# Shaping a nanobody against a ricin-type domain

Our target is a RICIN domain-containing protein from Pseudoalteromonas, possibly just one domain of it.

Target sequence: MSNNEYAISSQLSGLCMQIENASTSNGAKLEQWVCDHAKASQRFTLNSTGDDYFELKSSLSNKCVDIAGKLQTYGADIVQWQCYNGDNQRFQFIE

Starting nanobody: DVQLVESGGGLVQPGGSLRLSCAASESISGWKTMAWYRQGPGEQRELVAVIMSNGILIYADSVKGRFTISRDNAKNMVYLLMSNLRPEDTAVYYCNRGRRAPWGQGTQVTVSS

Residues are numbered sequentially along each chain, with no antibody scheme. Every structure and outcome here is computed; none is measured in the laboratory.

The site runs along target E5 to Q11, where the binder's CDR2 and neighboring framework make backbone hydrogen bonds. Beside it, target Y6, I8, F54 and F93 offer a hydrophobic surface, and target D52 forms a salt bridge with binder R100. Each mutant is compared with the parent, the best design so far.

## 1. R99->Q

Can you tell me whether R99->Q improves affinity? No, predicted affinity is steady, and we keep the parent. In CDR3, arginine rests against target F54, while glutamine only grazes target S48 and D52. Binder E46 loses a hydrogen bond to target N4, and binder L47 gains contact with target F93, so losses and gains may balance.

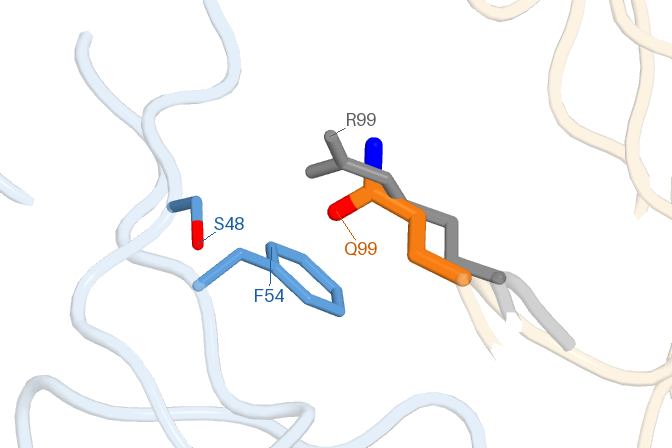
R99->Q near target S48 and F54, with the old side chain gray, the new one orange and target residues blue. In every panel, a dashed line is a polar contact in that particular model; some don't hold up in repeat predictions, and the text doesn't count them.

## 2. K32->T/G55->R/L57->F/I58->Y

Does K32->T/G55->R/L57->F/I58->Y damage the interface? Yes, predicted binding suffers badly, and the binder has no reliable placement. In the parent, K32 of CDR1 makes no lasting contact, but CDR2's G55 and L57 bond to the backbone of target Q11 and S9, and I58 lies against target Y6, I8 and F93. Larger side chains may crowd this pairing, though we cannot single one out.

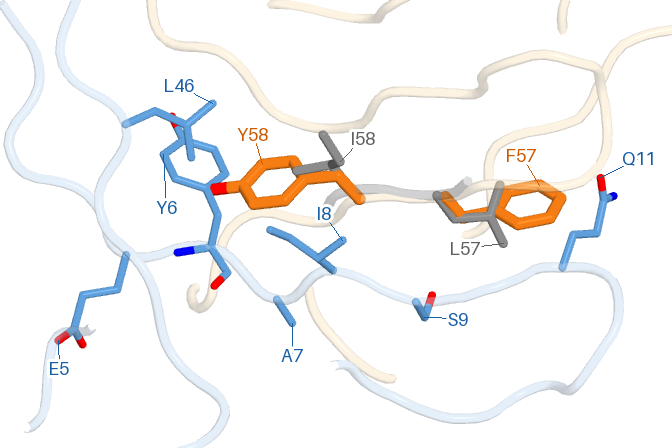
I58->Y and L57->F laid onto the parent's pose, by target Y6, I8, S9 and Q11.

## 3. G55->Q/I56->G/L57->G/Y59->V

Would G55->Q/I56->G/L57->G/Y59->V compromise the binder's hold? Yes, severely, the prediction says, and no convincing arrangement emerges. Binder G55, L57 and Y59 pair with the backbone of target Q11, S9 and A7, while I56 brushes target I8 and S9. Glycines can still make such bonds, but their flexibility may loosen the strand.

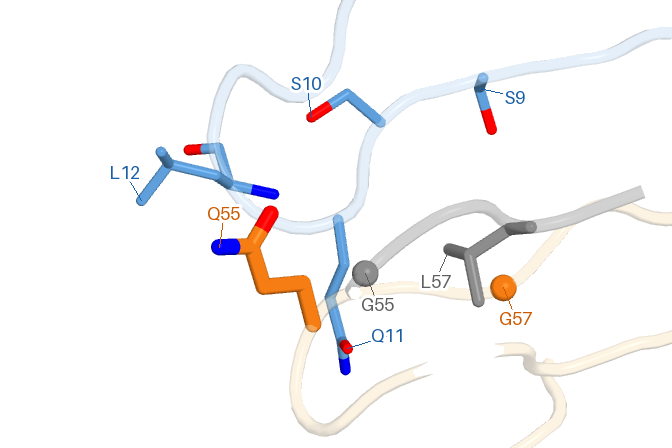
L57->G and G55->Q laid onto the parent's pose, by target S9 to L12.

## 4. L57->R

Is the interaction reinforced by L57->R? No, it is predicted to be heavily undermined, leaving the binder's position uncertain. Leucine bonds through its backbone to target S9 and leans on target Q11; a long, charged side chain may fit poorly there. This mutation alone is enough to upset the modelled complex.

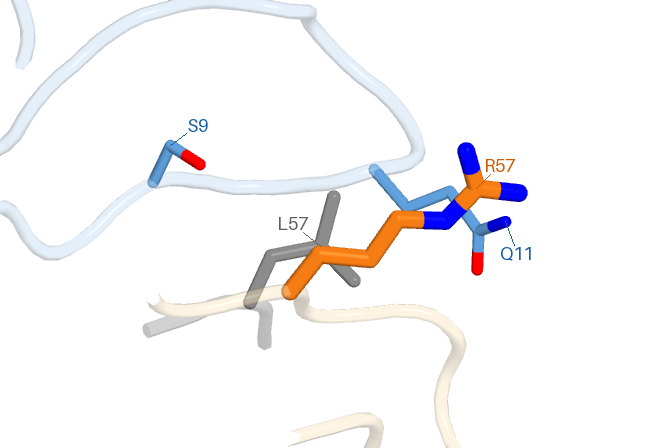
L57->R laid onto the parent's pose, by target S9 and Q11.

## 5. S29->A/M52->F/R99->Q/A101->E

Will the S29->A/M52->F/R99->Q/A101->E mutant bind worse? No, about equally in the prediction, so the parent stays. Binder positions 29 and 101 make no lasting contact either way. The new phenylalanine in CDR2 reaches target F93, and binder I56 meets target S10, but position 99 leaves target F54 and binder E46 loses its bond to target N4. These changes may cancel.

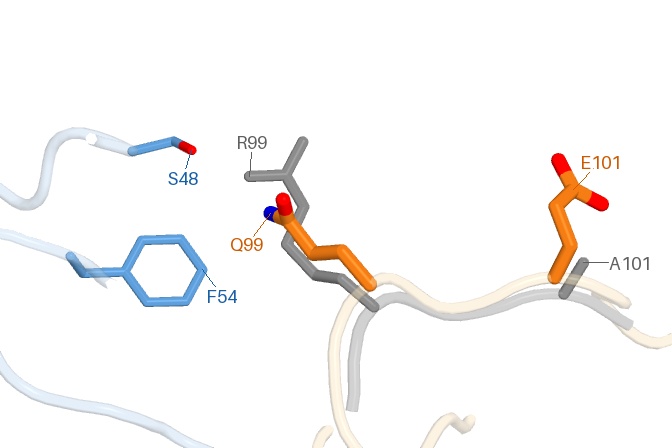
R99->Q and A101->E, with target S48 and F54.

## 6. K32->I

Could you say whether K32->I improves affinity? No, predicted affinity drops. The CDR1 lysine has no stable partner, whereas isoleucine touches target E95, and binder L47 gains target F93. Added contacts do not explain a loss, though a hydrocarbon may be a poorer neighbor for glutamate than a positive charge is.

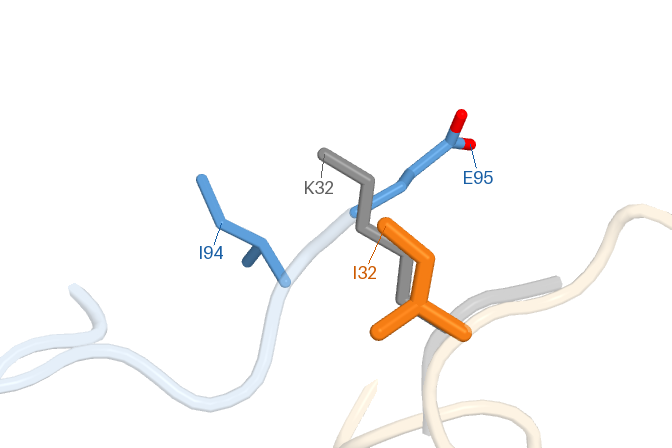
K32->I beside target I94 and E95.

## 7. I51->M

Does I51->M harm the interface? No, predicted binding holds, and the parent is unchanged. At the start of CDR2, both hydrophobic side chains merely skim target Q11, and neither offers its amide a good hydrogen bond.

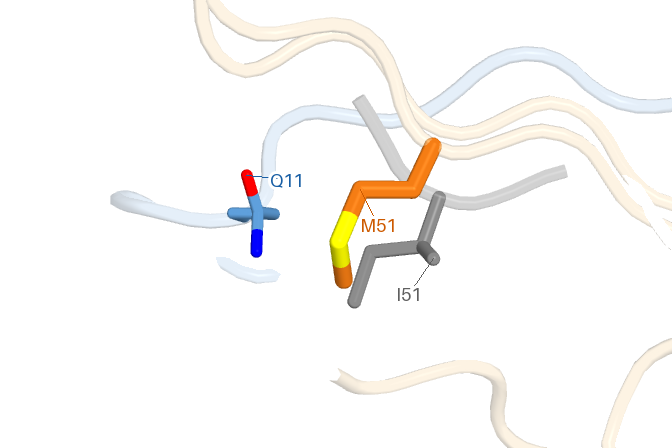
I51->M beside target Q11.

## 8. G55->A/L57->M/I58->R/R100->K

Would G55->A/L57->M/I58->R/R100->K weaken the hold? Yes, it is predicted to weaken greatly, with no dependable binding geometry. The mutations alter two backbone-pairing positions, put a charge where I58 meets target Y6, I8 and F93, and replace the arginine paired with target D52. Burying that charge could be costly, but its share is unknown.

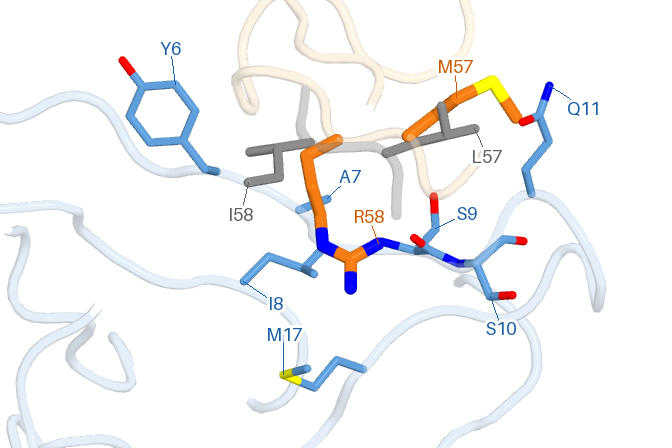
I58->R and L57->M laid onto the parent's pose, along target Y6 to Q11.

## 9. T33->S

Is the interaction strengthened by T33->S? Yes, it is predicted to strengthen, and this mutant becomes the parent. In CDR1, threonine rests on target F93, whereas serine makes a hydrogen bond to that residue's backbone. Shedding a methyl group probably lets the hydroxyl approach more favorably.

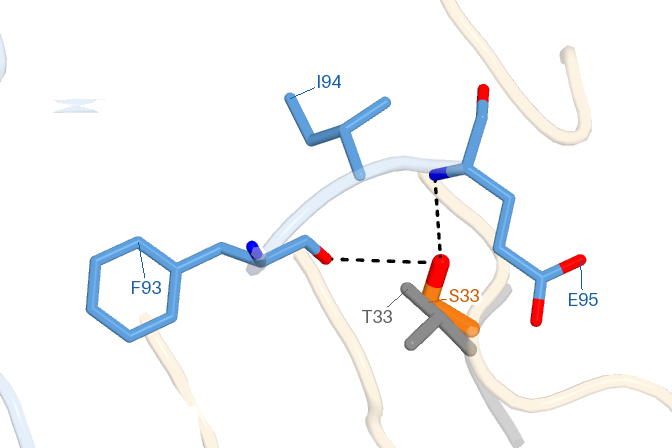
T33->S beside target F93, I94 and E95.

## 10. N54->F/G55->F/L57->V/R97->W

Does the N54->F/G55->F/L57->V/R97->W mutant bind worse? Yes, far worse by prediction, and it finds no trustworthy placement. Binder N54 has no regular contact, but G55 and L57 pair with the target's backbone, and CDR3's R97 forms a salt bridge with target E95 in this parent. Crowding in CDR2 and the lost charge are both plausible causes.

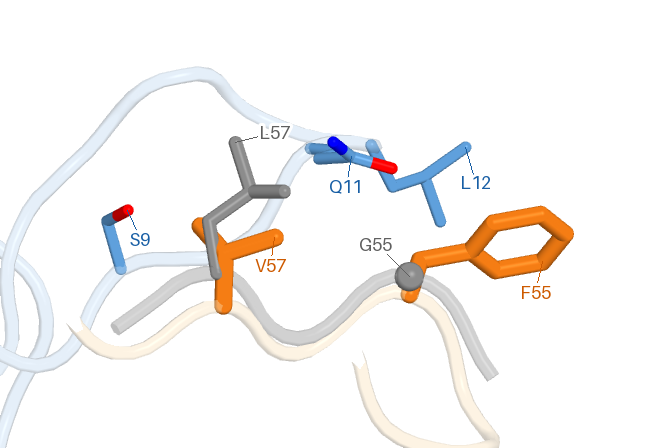
L57->V and G55->F near target S9, Q11 and L12.

## 11. R99->D

Can you tell me whether R99->D raises affinity? No, predicted affinity falls steeply, and the docking becomes uncertain. In this parent, R99 bonds to target S48 and lies against target F54. Aspartate is much shorter and may be repelled by nearby target D52.

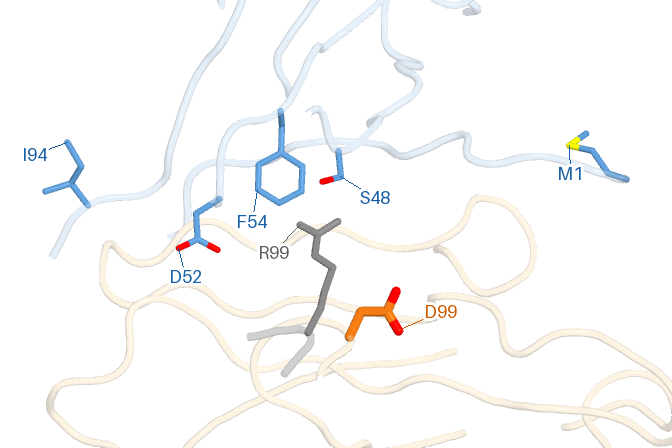
R99->D with target S48, D52 and F54.

## 12. S33->F

Does S33->F damage the interface? Yes, predicted binding suffers greatly. Phenylalanine touches target F93 but has no hydroxyl to keep the bond to its backbone. Contact between the rings apparently cannot repay the lost bond and added bulk.

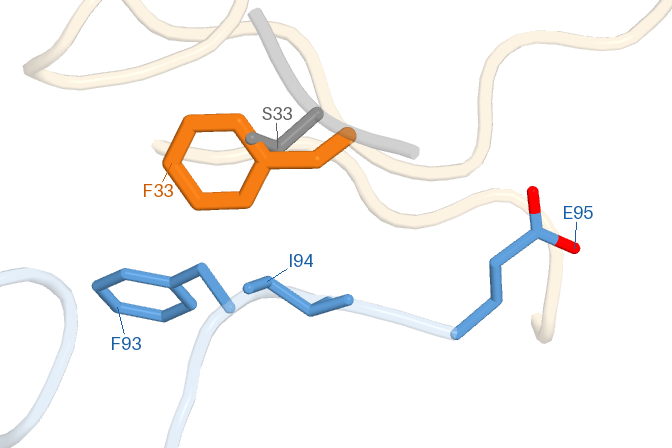
S33->F beside target F93, I94 and E95.

## 13. M52->S

Would M52->S compromise the hold? Yes, the predicted hold loosens. In the current parent, this CDR2 methionine sits against target F93, while serine keeps no contact. With phenylalanine tolerated here in mutant 5, the position seems to suit a sizeable hydrophobic side chain.

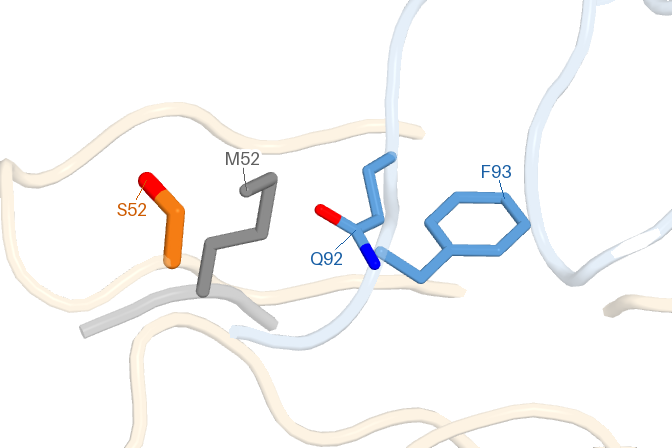
M52->S near target Q92 and F93.

## 14. N54->Y/L57->K/Y59->R/R99->H

Is the interaction reinforced by N54->Y/L57->K/Y59->R/R99->H? No, it is predicted to be badly undermined, with no settled orientation. Binder N54 has no steady partner, but two positive charges enter the strand paired with target S9 and A7, and the arginine touching target S48 and F54 goes. Lysine at 57 recalls mutant 4, although any of these mutations could contribute.

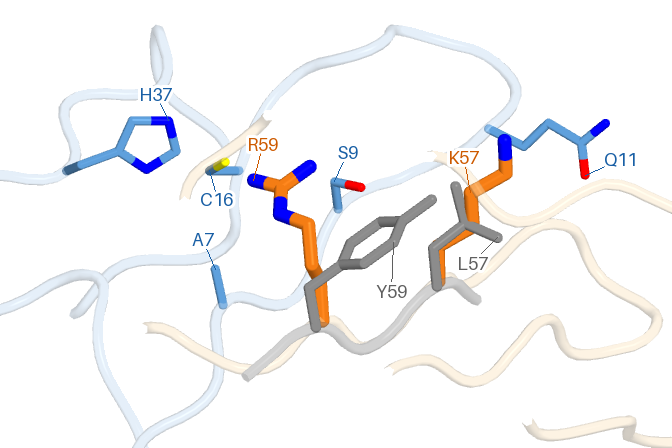
L57->K and Y59->R near target A7, S9, Q11 and H37.

## 15. R99->N

Will the R99->N mutant bind worse? Yes, worse in the prediction. Asparagine keeps neither arginine's bond to target S48 nor its contact with target F54, perhaps because it is too short. The longer glutamine is tolerated in mutant 1, though that comparison uses the earlier parent.

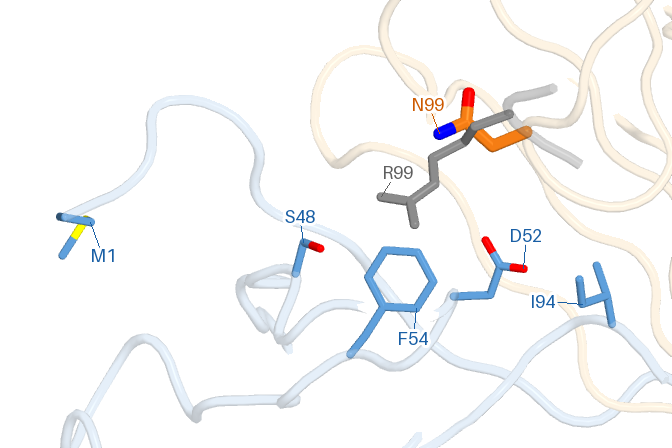
R99->N with target S48, D52 and F54.

## 16. N54->H

Could you say whether N54->H improves affinity? No, computed affinity drops. Neither side chain at this CDR2 position stays in touch with the target, so the contacts leave the result unexplained. Asparagine often favors tight turns and may help shape the loop.

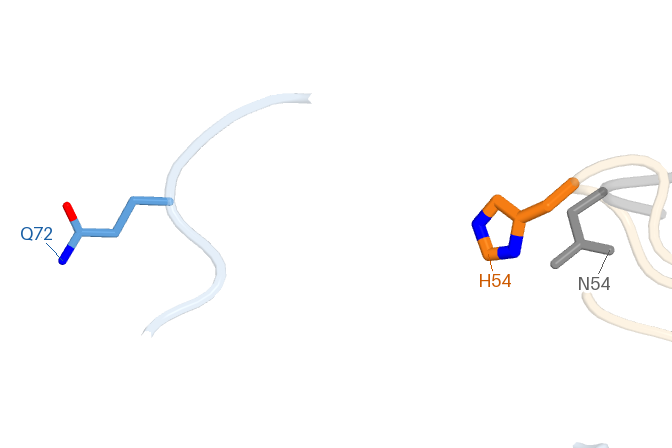
N54->H with target Q72.

## 17. S33->N

Does S33->N harm the interface? Yes, predicted binding suffers. Asparagine preserves the hydrogen bond to the backbone of target F93 and also presses against that residue. The bond alone is apparently insufficient: serine outperforms threonine, asparagine and phenylalanine, which suggests that small size matters too.

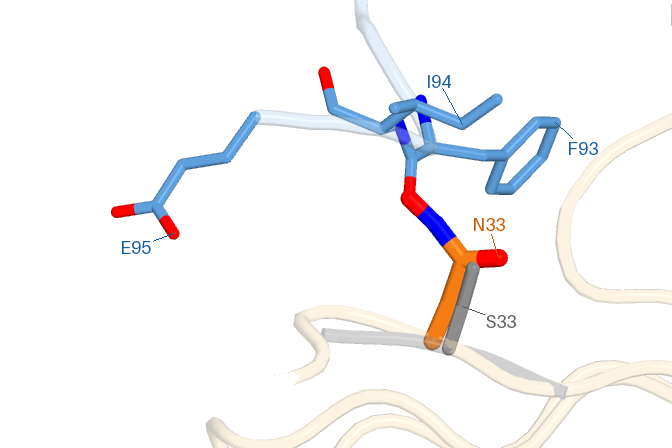
S33->N beside target F93, I94 and E95.

## 18. I56->L

Would I56->L compromise the hold? Unlikely; the predicted hold stays about the same, and we keep the parent. Leucine settles against target I8, which isoleucine only brushes. Binder S33, L47 and I58 also gain contact with target F93, L46 and F54, respectively, yet the extra packing brings no clear benefit.

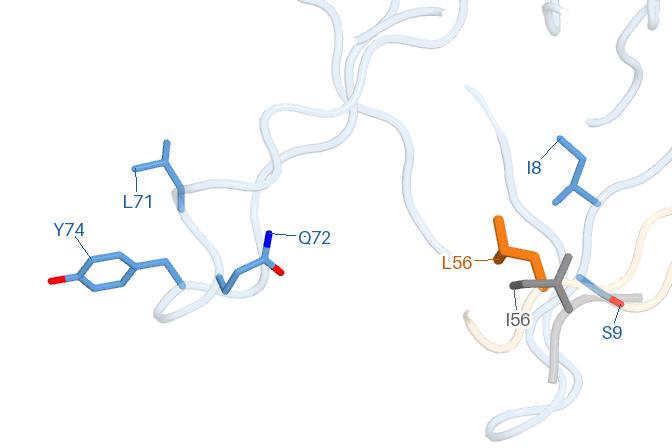
I56->L with target I8, S9 and L71.

## 19. I51->H/I56->L/L57->S/Y59->F

Is the interaction reinforced by I51->H/I56->L/L57->S/Y59->F? Yes, it is predicted to be reinforced, and this mutant becomes the parent. Histidine and serine each make a hydrogen bond to target Q11, which their hydrophobic predecessors only touch. Binder L56 meets target I8, and F59 leans on target S9, while positions 57 and 59 keep their backbone pairing.

The binder also shifts. The backbones of its M52 and L56 bond to target Q11, its M52 and I58 reach target F91 and L46, and its L47 loses a backbone bond to target Y6. The polar network around Q11 plausibly explains the gain, but no single mutation can take credit; I56->L alone is neutral.

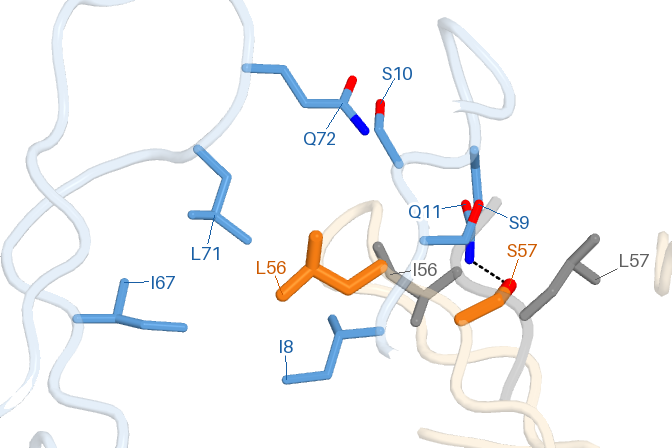
I56->L and L57->S with target I8, S9, S10 and Q11.

## What this target wants

The best design is mutant 19, which carries T33->S/I51->H/I56->L/L57->S/Y59->F. It is predicted to bind far better than the starting nanobody, through a confidently modelled interface.

Final sequence: DVQLVESGGGLVQPGGSLRLSCAASESISGWKSMAWYRQGPGEQRELVAVHMSNGLSIFADSVKGRFTISRDNAKNMVYLLMSNLRPEDTAVYYCNRGRRAPWGQGTQVTVSS

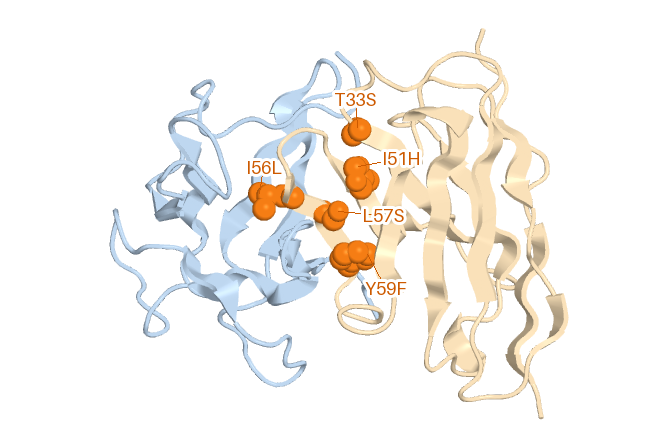
The final complex, with the target pale blue, the binder pale orange and side chains that differ from the start as orange spheres.

The predictions favor a binder whose positions 55, 57, 59 and 61 pair with the backbone of target Q11, S9, A7 and E5. Around target Q11, they favor hydrogen-bonding side chains, with binder H51 and S57 tested together alongside L56 and F59. Binder G55 seems worth keeping, although every mutant replacing it also changes position 57.

Hydrophobic binder residues cover the adjoining surface: L47 and I58 on target Y6, V50 on target F93, M52 on target F91 and L56 on target I8. Binder position 33 does best with a small serine bonded to the backbone of target F93. The best design also retains binder R100 opposite target D52, and K32 beside target E95.

The predictions argue against arginine at binder position 57, bulk at 33, serine at 52, isoleucine at 32, histidine at 54, and aspartate or asparagine at 99. More contact alone does not ensure better predicted binding.